# Minibinder variants against a Streptomyces Mtc1 family protein

The target is an Mtc1 family protein from Streptomyces.

Target sequence: MAWTWRFETADGSETTPAVTPEEFTTQGDAESWIGEYWKELLEGGTERVKLSDDSGTELYAMSLREALDA

Starting minibinder sequence: SSGLTVPEAIELALRLFRERAPEKADVARRAILRMRRRRARLGLDPNDEEAIIREIKDIVQFQMYMAGRPAEEIREILEVLD

All structures and binding outcomes described here are computed rather than measured.

## Step 1: V27F and Y65W

When V27F and Y65W are modeled together, the predicted complex is greatly destabilized. On binder helix 2, the phenylalanine keeps a backbone hydrogen bond to target S32, but its packing shifts from target E31 and S32 to G28 and E31. On helix 3, tryptophan lies against target M62, E66 and A67 as tyrosine does, but lacks the hydrogen bond to E66. Extra bulk may be the problem at either site, and the starting design remains the incumbent, the best design so far.

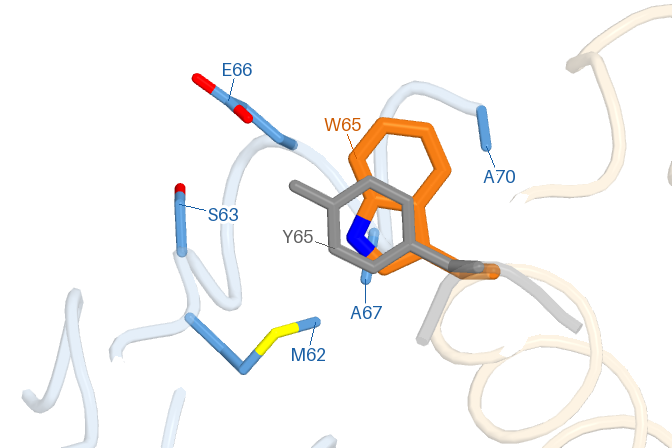
Y65W, with the old side chain in gray, the new one in orange, and target M62, S63, E66, A67 and A70 in blue. Here and below, any dashes link polar atoms that lie close in one sampled model; only those that persist from model to model count as bonds in the text.

## Step 2: R38G and D58N

Here's my read on R38G with D58N: probably a large loss in predicted affinity. Glycine on helix 2 gives up the arginine's salt bridge to target E36 and its contact with Y37. On helix 3, asparagine keeps the backbone hydrogen bond to target W38, but replaces a salt bridge to K39 with a hydrogen bond. Two charge pairs disappear at once, and glycine also tends to loosen helices, so the cost cannot be assigned to one mutation.

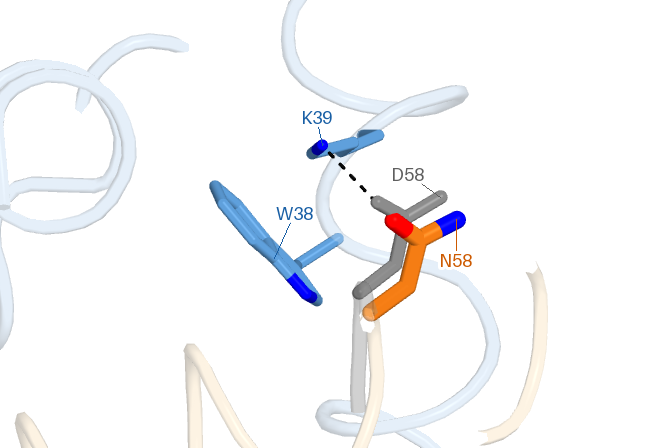
D58N beside target W38 and K39.

## Step 3: R20H

The R20H variant, set against the incumbent, is predicted to be a stronger binder. Position 20 lies on binder helix 1, where neither arginine nor histidine makes lasting contact with the target, so the contacts do not explain the gain. R20H is carried forward.

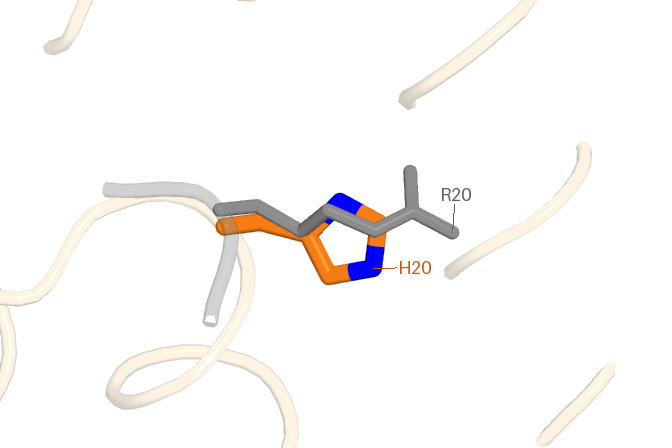
R20H, with no target residue near enough to be drawn.

## Step 4: M66I

Here's what M66I does to this binder: it sharply lowers computed affinity. The methionine on helix 3 reaches both target E31 and target M62, whereas isoleucine touches only the latter. Isoleucine is shorter and branches close to the backbone, so it may fill this space less well among the present neighboring side chains.

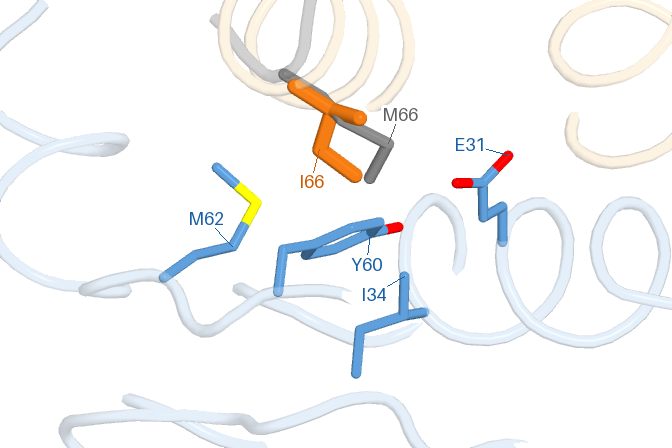
M66I among target E31, I34, Y60 and M62.

## Step 5: R38V

As a result of R38V, much of the predicted affinity is lost. Valine only grazes target E36 and Y37, where arginine supplies a salt bridge and packing. Nearby, binder R30 stops packing against target D29, and binder R34 against target S32. This mutation isolates position 38, and it suggests that a long, positive side chain matters there, consistent with step 2.

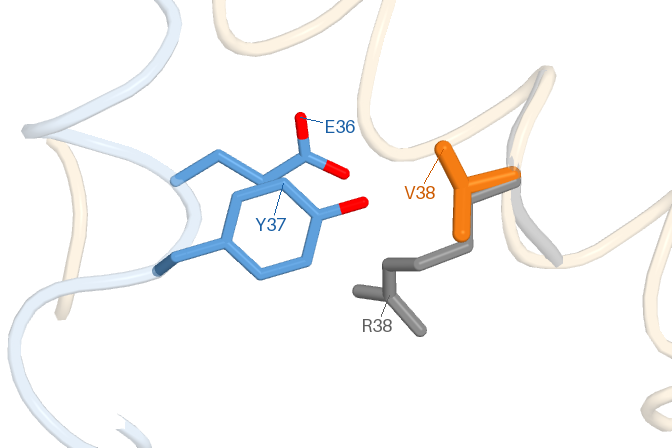
R38V beside target E36 and Y37.

## Step 6: Y65H

As a variant of the incumbent, Y65H is expected to be a weaker binder. Histidine still rests against target M62, E66 and A67, and binder M66 gains contact with target Y60, but the hydrogen bond to E66 disappears. The cause could be that missing bond or the smaller, more polar ring, and this step alone cannot separate the two.

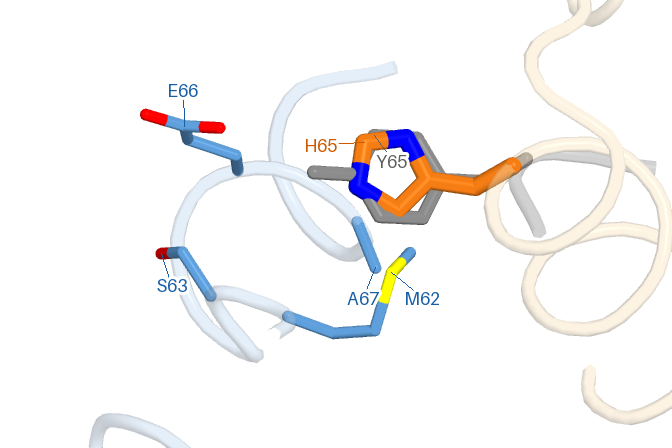
Y65H with target M62, S63, E66 and A67.

## Step 7: V27L and R30Y

When V27L and R30Y are modeled on helix 2, the predicted complex is strongly destabilized. Leucine shifts its packing from target S32 to G28, as phenylalanine does in step 1. Tyrosine settles against target S32, giving up the arginine's packing on G28 and D29 and its salt bridge to D29. A new contact between binder R75 and target A70 does not compensate. Crowding by the larger residue at 27 is plausible, but either mutation could be responsible.

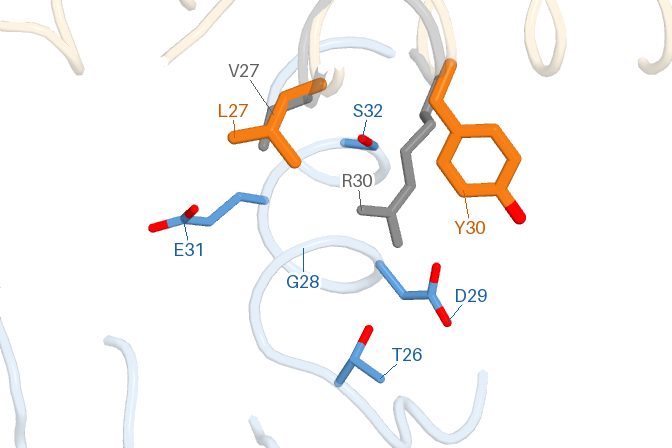
V27L and R30Y with target T26, G28, D29, E31 and S32.

## Step 8: F62M

My read on F62M is a probable gain in predicted affinity. On helix 3, phenylalanine contacts target I34, W38, L64 and A67. Methionine lets go of L64 but adds target G35 and target M62, while binder M66 gains contact with target I34. A flexible chain may follow this hydrophobic surface better than a rigid ring. F62M joins R20H in the incumbent.

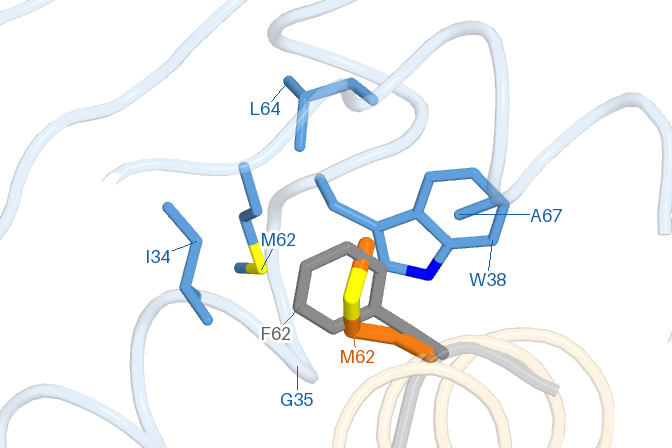
Binder F62M among target I34, G35, W38, M62, L64 and A67.

## Step 9: A31S

Set against the incumbent, the A31S variant is predicted to be an equivalent binder. Serine on helix 2 keeps the alanine's contact with target S32 and adds a hydrogen bond to its backbone. Binder R34 also gains a hydrogen bond to S32 but loses its salt bridge to target E36, and binder V27 loses its backbone bond to S32. These polar exchanges appear to cancel, and alanine stays.

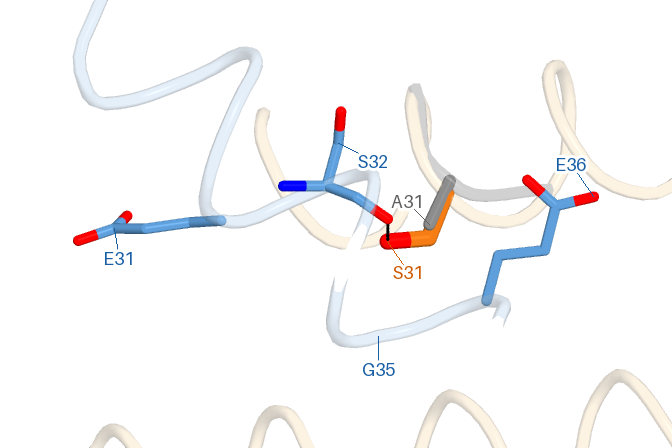
A31S with target E31, S32, G35 and E36.

## Step 10: R34H

Here's what R34H does: it leaves computed affinity about unchanged. The arginine on helix 2 forms salt bridges with target E22 and E36 and lies against S32 and W33. Histidine only touches and hydrogen-bonds to E36, and binder R30 also loses its packing against target G28 and D29. The contacts do not explain why this costs so little, although exposed salt bridges often contribute little because water competes for the charges. R34 is kept.

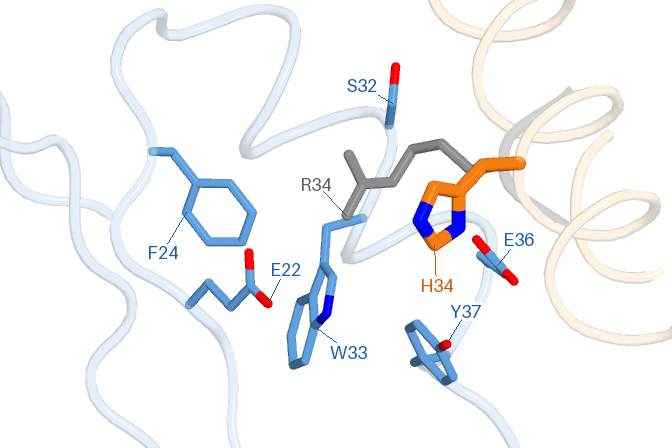
R34H with target E22, F24, S32, W33, E36 and Y37.

## Step 11: R30Q and M66W

As a result of R30Q and M66W, predicted affinity falls. Glutamine merely brushes target S32, and the salt bridge to target D29 passes from binder position 30 to binder R34. Tryptophan keeps the methionine's contacts with target E31, I34, Y60 and M62 and reaches W5 as well. The loss may reflect the disengaged position 30 or an awkward fit of the large ring, since touching more residues does not guarantee a better fit.

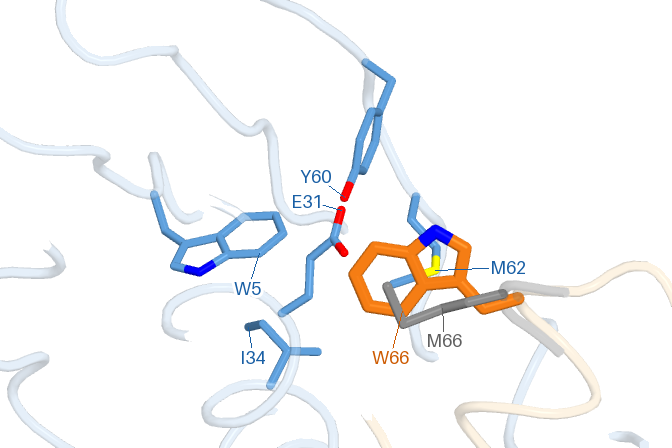
M66W among target W5, E31, I34, Y60 and M62.

## Step 12: R30N and M66I

As a variant of the incumbent, R30N with M66I is expected to be a stronger binder. Asparagine trades the arginine's salt bridge for hydrogen bonds to target D29 and S32 and nestles against S32, while binder V27 gains contact with target G28. Isoleucine again touches only target M62, giving up E31, I34 and Y60.

Compare step 4, where M66I alone is very costly. The short amide at 30 may outweigh that cost, or the methionine now at binder position 62 may change what position 66 needs. No variant separates these possibilities. Both mutations are carried forward.

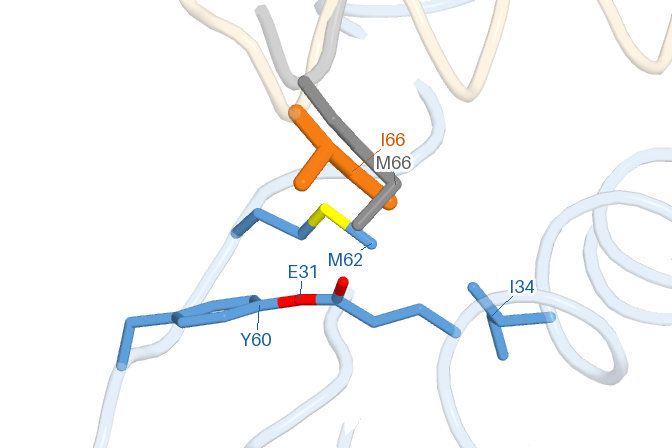
M66I with target E31, I34, Y60 and M62.

## Step 13: Y65F

When Y65F is modeled, the predicted stability of the complex is essentially unaffected. Phenylalanine loses the hydrogen bond to target E66 but preserves the packing against target M62, E66 and A67, and binder I66 picks up target E31. The hydroxyl therefore seems dispensable, which points to histidine's size or polarity as the likelier problem in step 6. The incumbent keeps tyrosine.

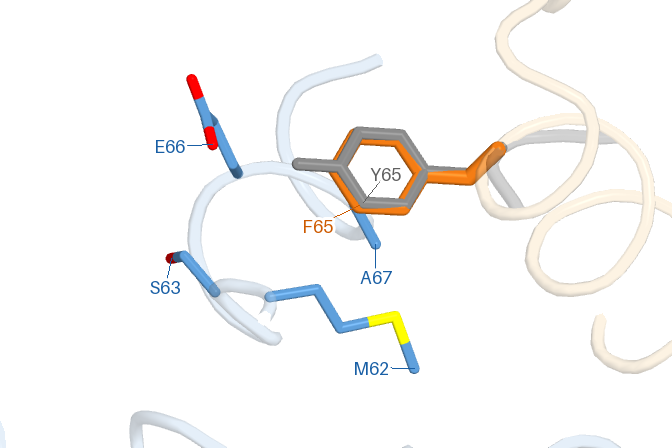
Y65F beside target M62, S63, E66 and A67.

## Step 14: N47G

Here's my read on N47G: probably no real difference in predicted affinity. Position 47 sits in a binder loop, and neither residue holds a contact with the target. Elsewhere, binder I66 gains contact with target E31 and binder N30 loses its hydrogen bond to target D29, with no evident net effect. The mutation is not retained.

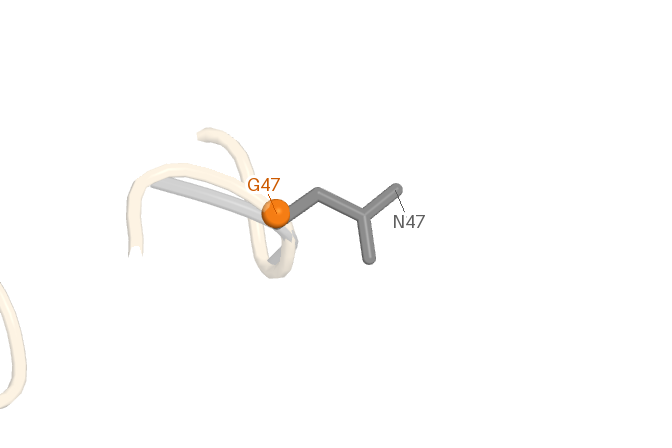
N47G, with no target residue close enough to appear.

## Step 15: Q63L

The Q63L variant, set against the incumbent, is computed to bind about equally well. Glutamine on helix 3 hydrogen-bonds to the backbone of target E31, whereas leucine leans on target G35, and binder I66 gains contact with E31. New packing may make up for the lost polar bond. Q63 stays.

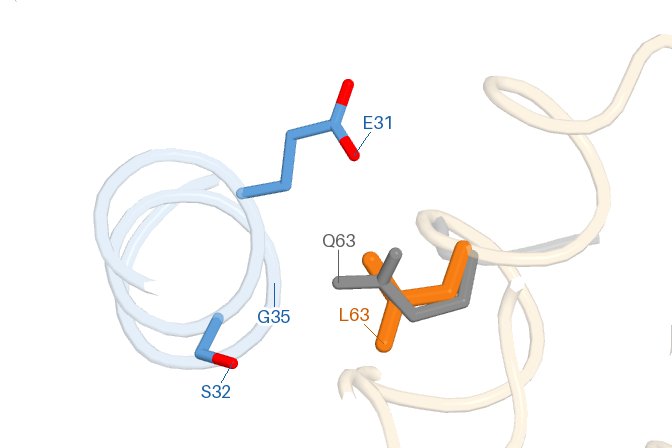
Q63L with target E31, S32 and G35.

## Step 16: R34W and Q63K

Here's what R34W and Q63K do together: they greatly lower predicted affinity. In the incumbent, R34 pairs with target E22 and E36 and rests on W33, while Q63 bonds to the backbone of target E31. The variant cannot be placed reliably on the target, so there are no new contacts to interpret. Each position tolerates another substitution, in steps 10 and 15, so the trouble may lie in tryptophan's bulk, lysine's charge or their combination.

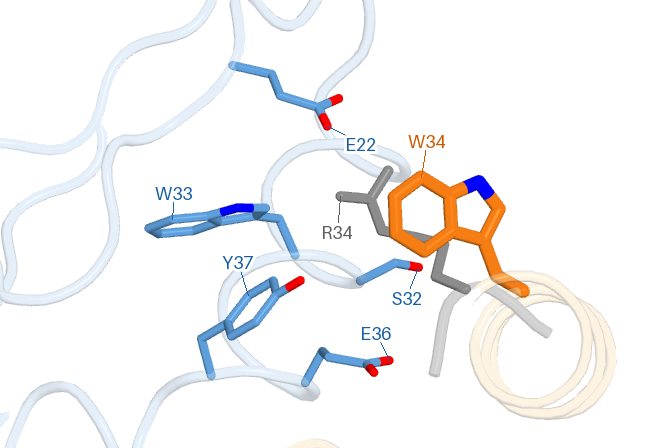
R34W with target E22, S32, W33, E36 and Y37.

## Step 17: M62Y

As a result of M62Y in the binder, a great deal of predicted affinity is lost. Tyrosine keeps the contacts with target I34, G35, W38 and M62 and adds a hydrogen bond to target Y60. Binder R38 gains a hydrogen bond to target Y37 and binder I66 reaches Y60, while binder V27 and I74 lose touch with target G28 and A70, respectively. These exchanges do not readily explain so large a drop. Together with step 8, the result suggests that an aromatic ring suits this site less well than methionine, which is kept.

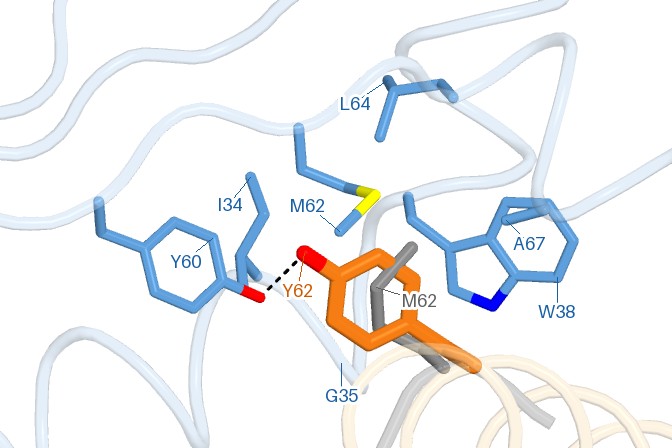
Binder M62Y among target I34, G35, W38, Y60, M62, L64 and A67.

## The best design and what the target wants

The best design overall is the incumbent from step 12. It carries R20H, R30N, F62M and M66I, and is predicted to bind far better than the start, with a confidently modeled interface.

Final sequence: SSGLTVPEAIELALRLFREHAPEKADVARNAILRMRRRRARLGLDPNDEEAIIREIKDIVQMQMYIAGRPAEEIREILEVLD

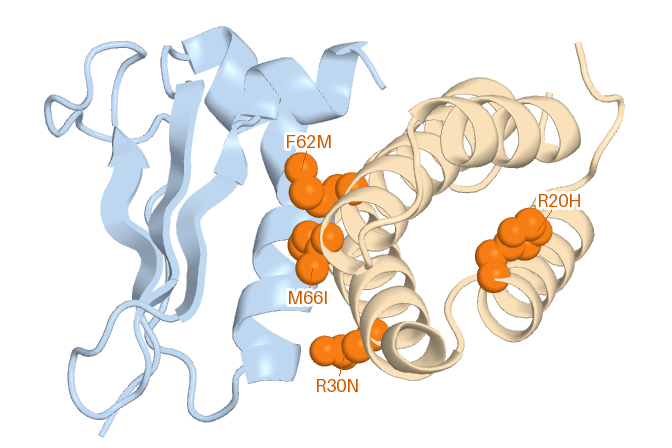
The whole final complex, with the target in pale blue, the binder in pale orange and the side chains that differ from the start as orange spheres.

The predictions favor a binder that covers the target's hydrophobic patch with helix 3 and meets its acidic and polar residues with helix 2. On helix 3, position 62 does best with flexible methionine against target I34, G35, W38 and M62. Position 65 favors tyrosine or phenylalanine over histidine. Position 66 appears to depend on context, as isoleucine is favored only in the company of binder N30 and M62. Binder D58 and Q61 flank target W38, with D58 also pairing with target K39, though neither is tested alone.

On helix 2, the clearest preference is for arginine at 38, reaching target E36 and Y37. Around target S32, the best design uses compact residues: valine at 27, asparagine at 30 and alanine at 31, where serine does about as well. Binder position 34 accepts histidine, and position 63 on helix 3 accepts leucine. Away from the interface, histidine is favored at 20 for reasons the contacts do not reveal.

The predictions argue against a short, uncharged residue at 38 and an aromatic ring at 62. Larger side chains at 27, a ring at 30, and tryptophan at 34, 65 or 66 also call for caution, although each is seen only alongside a second mutation.